Engineer: What is the target?

Analyst: A DUF1488 family protein from Methylobacterium sp. P1-11, possibly just one domain of it. The site spans several strands and their neighboring loops.

Engineer: The target sequence is MLALDAGSAHRSRAYRTFRLDRAGRVCSAEILSAEDDTQARRRARAMVERDAIELWERTRFLGRFEPIVPAIQEPPAR

The starting binder, a nanobody, is EVQLVESGGGLVQAGGSLRLSCVASGIDAGLEYPAWYRQPPGNERDWVATIMPSRTTYADSVKGRFTVSRDNAKNTLYLQMNSLEPEDTATYYCWDILKKIWGQGTLVTVSS

A model of the two together, with the target as the first chain:
């Protein structure tokens, strides 16, 4: 992995990723750090497995990334 | 630390209405992506609704009868439940998906 320059680390922003099942339930959420929207979208797309991923920054919607094949995701931990 | 406290549950006749509240308290207690779940007696928790910043989604079983809203100034999430049915009997929980914190729940009993 190439070292990031200091400016990139200084400008990291906190995004939110949400995994959604087909019913629209938000099954899990994680914080994603990225330099800008382009990097955030790229990293969020890489998170897609069985369920869709939505990418947000606070109230800004940045994209929804769909799996190639629909999947069933387990509910949040209880 | 953040705590979620539900209230407003109780006994109500079928066809009736209740309004539940969920208050978030503690340091930086803002609710970012709140949701309602419910746990019928002897069953697992079922999703009810989620508030996203630009839309709200509901489980099919409650669409048209339940409405979620929020008051960010009070860190409070609301669940308005109308046309209640005995099948809505459950302990209702609020949930903040980023903080991964559940409330203690409030019991709703709907009698025939």
């Amino acid at each position: 992995m190439l070292a990031l320059d200091a400016g990139s680390a200084h400008r990291s922003r906190a995004y939110r990723t949400f995994r959604l099942d087909r019913a629209g339930r938000v099954c899990s959420a994680e914080i994603l750090s990225a330099e800008d929207d382009t990097q955030a979208r790229r990293r969020a797309r890489a998170m897609v497995e069985r369920d869709a991923i939505e990418l947000w920054e606070r109230t800004r919607f940045l994209g929804r990334f769909e799996p190639i094949v629909p999947a069933i995701q387990e509910p949040p931990a209880r | 630390e953040v705590q979620l406290v539900e209230s407003g549950g109780g006994l109500v006749q079928a066809g009736g209405s209740l309004r539940l509240s969920c208050v978030a308290s503690g340091i930086d207690a803002g609710l970012e992506y709140p949701a309602w779940y419910r746990q019928p007696p002897g069953n697992e928790r079922d999703w009810v609704a989620t508030i996203m910043p630009s839309r709200t989604t509901y489980a099919d079983s409650v669409k048209g009868r339940f409405t979620v809203s929020r008051d960010n100034a009070k860190n409070t999430l609301y669940l308005q439940m109308n046309s209640l049915e005995p099948e809505d009997t459950a302990t209702y929980y609020c949930w903040d998906i980023l903080k991964k914190i559940w409330g203690q729940g409030t019991l709703v009993t709907v009698s025939s």

How do they meet?

Analyst: All structures and outcomes here are computed, and none has been tested at the bench. Numbering runs sequentially along each chain, without an antibody scheme. The binder's CDR1 lies against target Arg16 and Phe18, CDR2 runs from target Gly24 to Trp56, and CDR3 reaches target Ala29 and Glu30. Each trial makes swaps in the reference, the best binder so far.

Engineer: What does Thr50Ser + Ser54Asn do in CDR2?

Analyst: The calculation strongly favors it, and it becomes the reference. Without threonine's methyl, Ser50 only grazes target Val26, while Asn54 rests on target Trp56 as serine did. These contacts don't explain the gain.

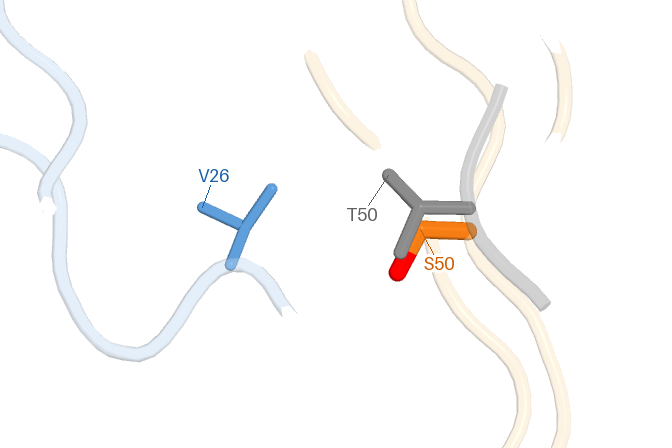
Thr50Ser beside target Val26, with the old side chain gray, the new one orange and target residues blue. Dashes in these pictures mark polar contacts in a single prediction; the text follows the consensus of the predictions, so the two can differ.

Engineer: And Pro53Gly + Lys100Gln?

Analyst: It underperforms badly in silico, with no reliable binding arrangement. In the reference, Pro53 sits against target Trp56 and Thr59, while Lys100 hydrogen-bonds to target Ala29's backbone and forms a salt bridge with target Glu30. Losing proline's rigidity or lysine's charge could be responsible.

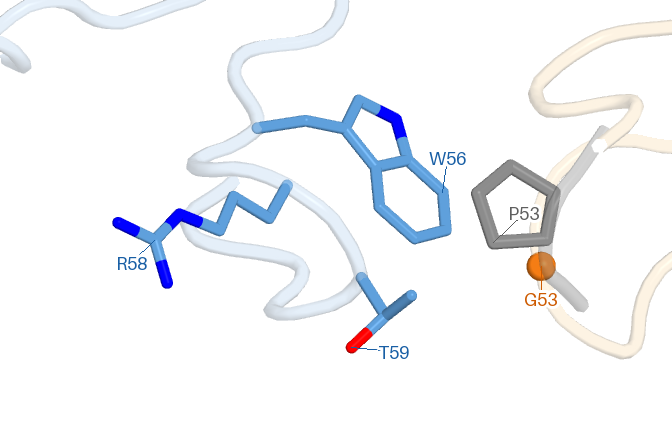
Pro53Gly with target Trp56, Arg58 and Thr59.

Engineer: How about Glu32Gln + Thr57His?

Analyst: That is predicted to impair binding severely, and the binder's placement becomes uncertain. Glutamine cannot reproduce Glu32's salt bridge with target Arg16, and histidine may be too bulky where Thr57 hydrogen-bonds to target Gly24's backbone.

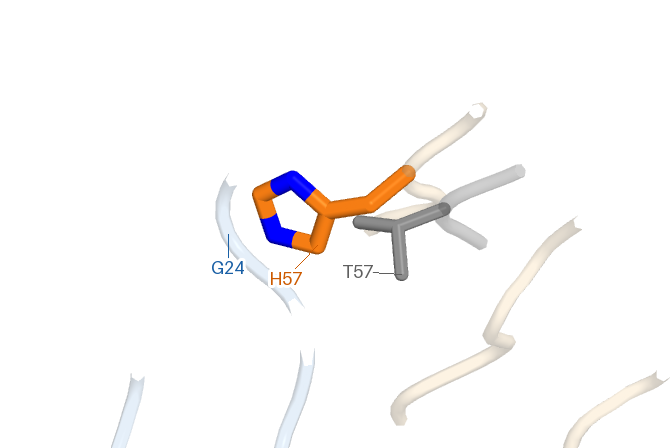
Thr57His near target Gly24.

Engineer: What happens with Pro53Gly + Asn54Asp?

Analyst: It is heavily disfavored by the calculation, with no dependable pose. Both original residues lean on target Trp56. Glycine at 53 is common to this setback and an earlier one, which suggests the proline matters, though neither trial isolates it.

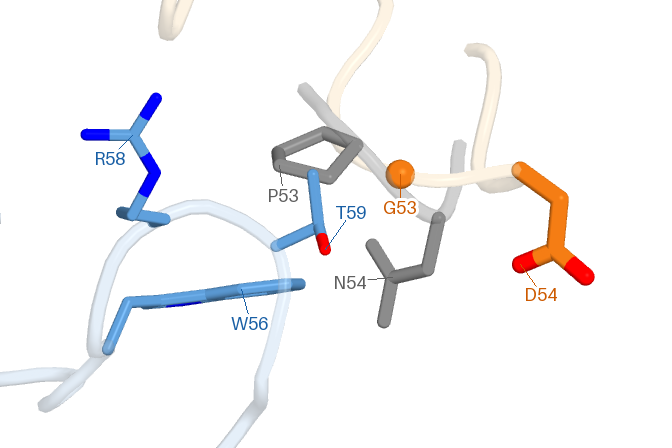
Pro53Gly + Asn54Asp with target Trp56, Arg58 and Thr59.

Engineer: And Pro53Leu + Asn54Ser?

Analyst: It underperforms by a wide margin in silico. Leu53 still contacts target Trp56 and Thr59, but Ser54 has no stable contact, and binder Thr57 loses its hydrogen bond to target Gly24. Proline may supply a loop shape that hydrophobic bulk cannot.

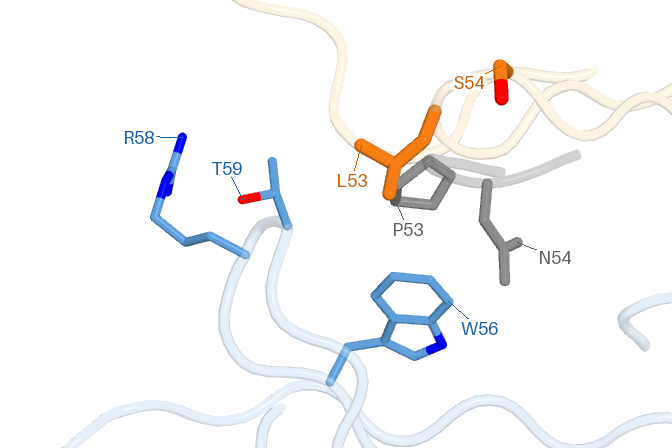
Pro53Leu + Asn54Ser with target Trp56, Arg58 and Thr59.

Engineer: What about Ser50Phe + Asn54Thr?

Analyst: A large loss of binding is predicted, and no convincing pose emerges. A phenyl ring may not fit where serine skims target Val26, or branched threonine may sit poorly against target Trp56.

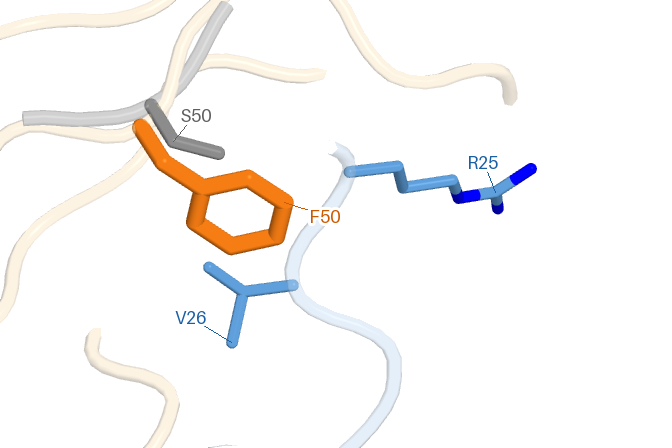
Ser50Phe with target Arg25 and Val26.

Engineer: How does Tyr33Trp + Leu98Ser fare?

Analyst: The calculation disfavors it. Tyr33 lies against target Arg16 and Phe18 and hydrogen-bonds to target Arg58's backbone; tryptophan instead contacts target Phe18, Val26 and Trp56, while binder Met52 leaves Trp56. Ser98 gives up leucine's packing on target Arg16 and Ala29 through Ile31. Crowding at 33 and a gap at 98 are both plausible causes.

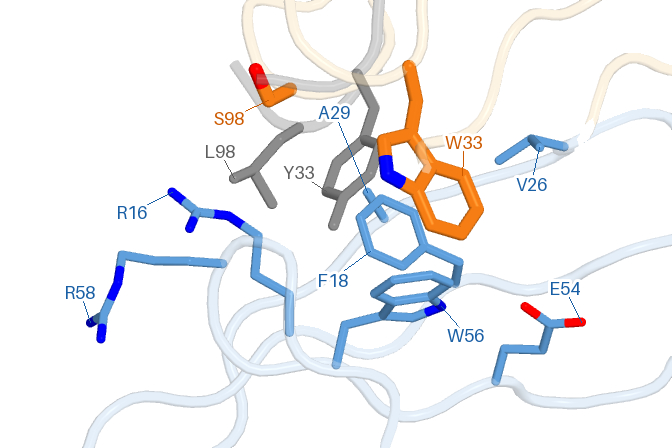
Tyr33Trp + Leu98Ser with target residues including Arg16, Phe18, Val26 and Trp56.

Engineer: And Tyr33Phe + Pro34Met?

Analyst: It far outperforms the reference in silico and replaces it. Lacking the hydroxyl, Phe33 loses the bond to target Arg58 and settles against target Phe18 and Trp56, an aromatic patch that should suit a nonpolar ring. Neither residue at 34 holds a target contact, so any effect there is probably indirect. Binder Ser50 gains a hydrogen bond to target Gly24's backbone, while binder Ile97 and Leu98 leave target Ala29 and both now touch Phe18.

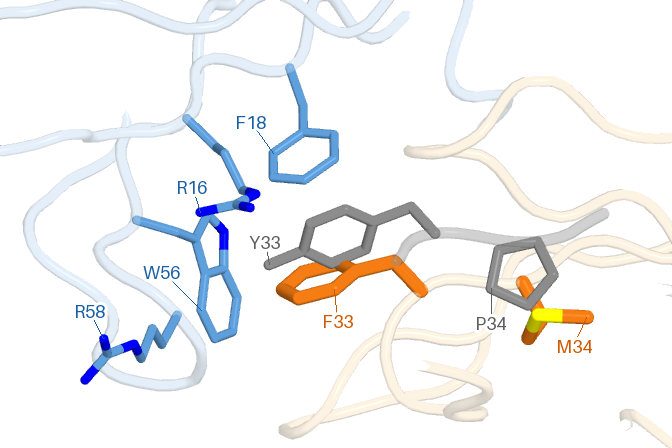
Tyr33Phe + Pro34Met with target Arg16, Phe18, Trp56 and Arg58.

Engineer: What comes of Asn54Pro + Ile97Val?

Analyst: It is strongly disfavored by the calculation. Val97 keeps isoleucine's contacts with target Phe18 and Val26. Pro54, however, comes off target Trp56, and binder Pro53 loses both Trp56 and Thr59. Consecutive prolines may distort CDR2.

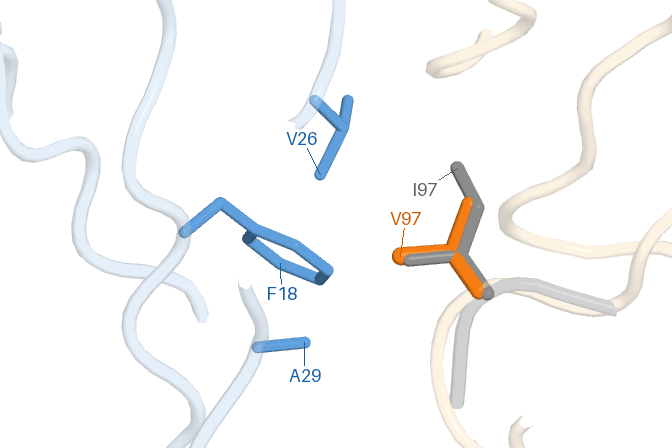
Ile97Val with target Phe18, Val26 and Ala29.

Engineer: And Ser50Leu + Leu98Tyr?

Analyst: This pair is predicted to impair binding greatly. Tyr98 covers target Arg16 and Phe18 as leucine does. Leu50 reaches target Val26, but both it and binder Thr57 lose their hydrogen bonds to target Gly24. A new salt bridge from binder Asp46 to target Arg25 apparently cannot compensate.

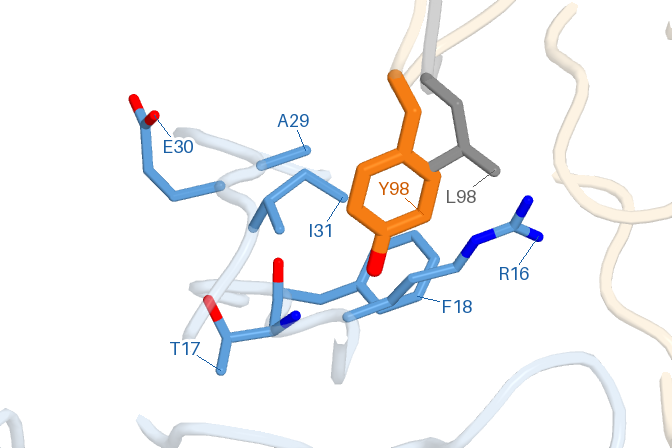
Leu98Tyr with target residues including Arg16, Phe18 and Ala29.

Engineer: What about Asn54His + Leu98Ser?

Analyst: It underperforms in silico. His54 makes no lasting contact where asparagine meets target Trp56, and Ser98 retains target Arg16 but loses Phe18. Each swap uncovers an aromatic residue, which may explain the decline.

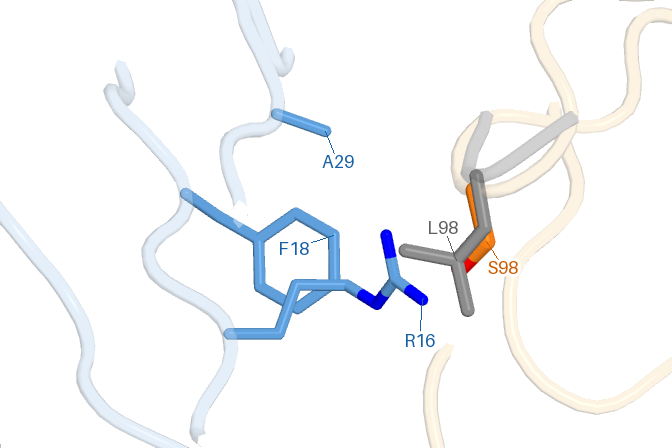
Leu98Ser with target Arg16, Phe18 and Ala29.

Engineer: How does Ser50Thr + Tyr58Met do?

Analyst: It is predicted to improve binding and becomes the reference. Thr50, the starting residue, keeps serine's hydrogen bond to target Gly24, although binder Thr57 loses its own. Tyr58 only brushes target Ala23, and Met58 has no persistent contact. The reason for the gain is unclear from these contacts.

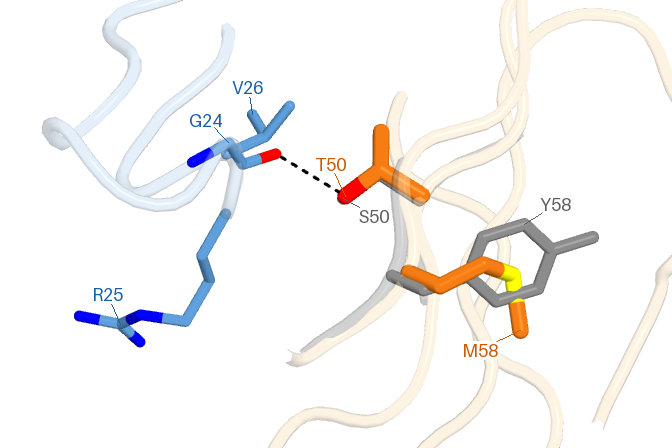
Ser50Thr + Tyr58Met with target Gly24, Arg25 and Val26.

Engineer: And Arg55Ser + Leu98Tyr?

Analyst: The calculation disfavors that combination. Ser55 forfeits arginine's salt bridge with target Glu54, while also removing a like charge near target Arg64. Tyr98 contacts target Arg16 and adds a backbone hydrogen bond there, but leaves Phe18. The losses seem to outweigh the gains.

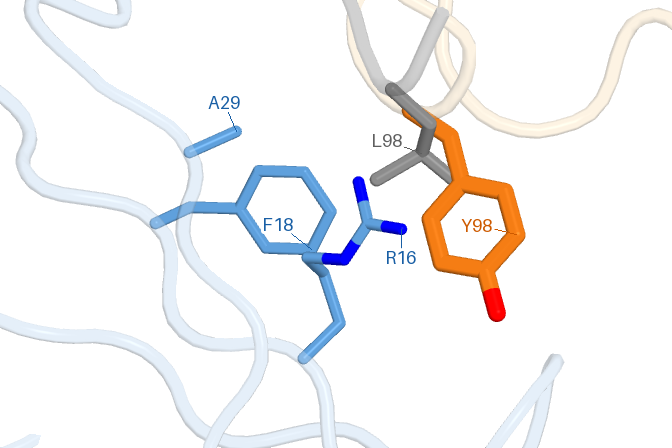
Leu98Tyr with target Arg16, Phe18 and Ala29.

Engineer: What of Arg55Glu + Leu98Lys?

Analyst: It underperforms drastically in silico, yielding no trustworthy pose. In the reference arrangement, Glu55 would face target Glu54 and Lys98 would lie beside target Arg16, so repulsion at either place is a reasonable suspect.

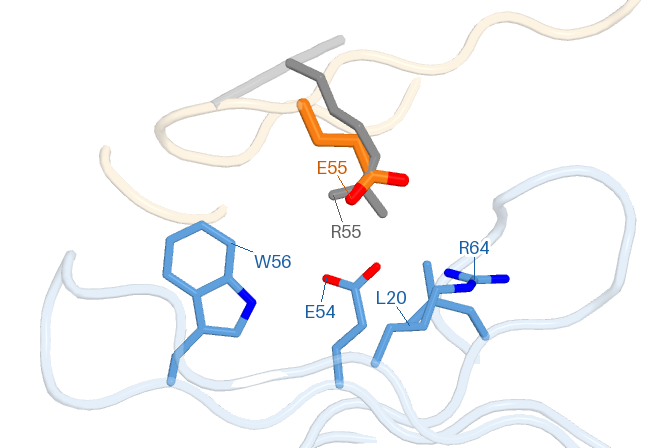
Arg55Glu laid onto the reference's pose, with target Leu20, Glu54, Trp56 and Arg64.

Engineer: And Asn54Asp + Leu98Ile?

Analyst: Predicted binding is essentially unchanged, so the reference stays. Asp54 still rests on target Trp56, and Ile98 on target Arg16 and Phe18. Both swaps preserve size, which seems sufficient here. That adds to the suspicion against glycine in Pro53Gly + Asn54Asp.

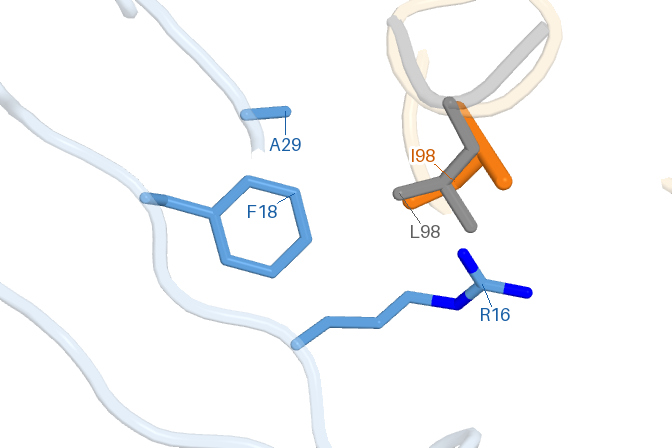
Leu98Ile with target Arg16, Phe18 and Ala29.

Engineer: What about Thr50Asp + Thr57Leu?

Analyst: It is disfavored by the calculation. Asp50 contacts target Val26 and moves the hydrogen bond from target Gly24's backbone to Val26's. Leu57 presses on target Gly24 and Arg25, while framework Trp47 of the binder loses target Ala23 and Gly24. Binder Lys100 regains its salt bridge with target Glu30, but the altered fit around the Gly24 loop may cost more.

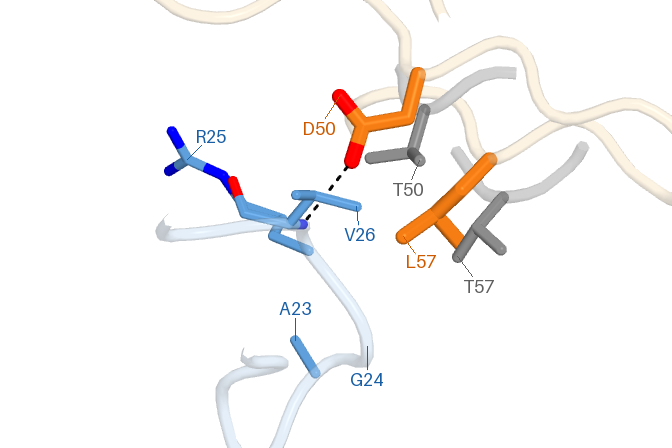
Thr50Asp + Thr57Leu with target Ala23, Gly24, Arg25 and Val26.

Engineer: Which design comes out best overall?

Analyst: The one carrying Tyr33Phe + Pro34Met + Ser54Asn + Tyr58Met, with position 50 back at threonine. It far outperforms the start in silico and has a confidently predicted interface. Its sequence is EVQLVESGGGLVQAGGSLRLSCVASGIDAGLEFMAWYRQPPGNERDWVATIMPNRTTMADSVKGRFTVSRDNAKNTLYLQMNSLEPEDTATYYCWDILKKIWGQGTLVTVSS

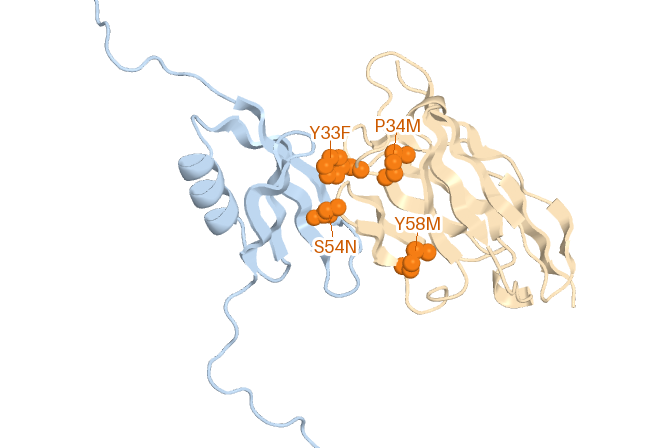
The whole final complex, target pale blue and binder pale orange, with side chains that differ from the start as orange spheres.

Engineer: So what does this target want from a binder?

Analyst: The predictions favor nonpolar cover for target Phe18 and Trp56, supplied by binder Phe33, Met52, Pro53 and Ile97, with leucine or isoleucine at 98 and asparagine or aspartate at 54. At the target's Gly24 loop, they favor a small hydroxyl side chain at binder position 50, with binder Trp47 and Tyr37 packed alongside. At the edges, the best design keeps binder Arg55 paired with target Glu54 and binder Lys100 bonded to target Ala29's backbone.

Because swaps come in pairs, the warnings about individual positions are inferences. The predictions argue against replacing binder Pro53, placing proline or histidine at 54, putting bulk or charge at 50, enlarging 33 or 57, removing the positive charge at 55, and using serine, tyrosine or lysine at 98.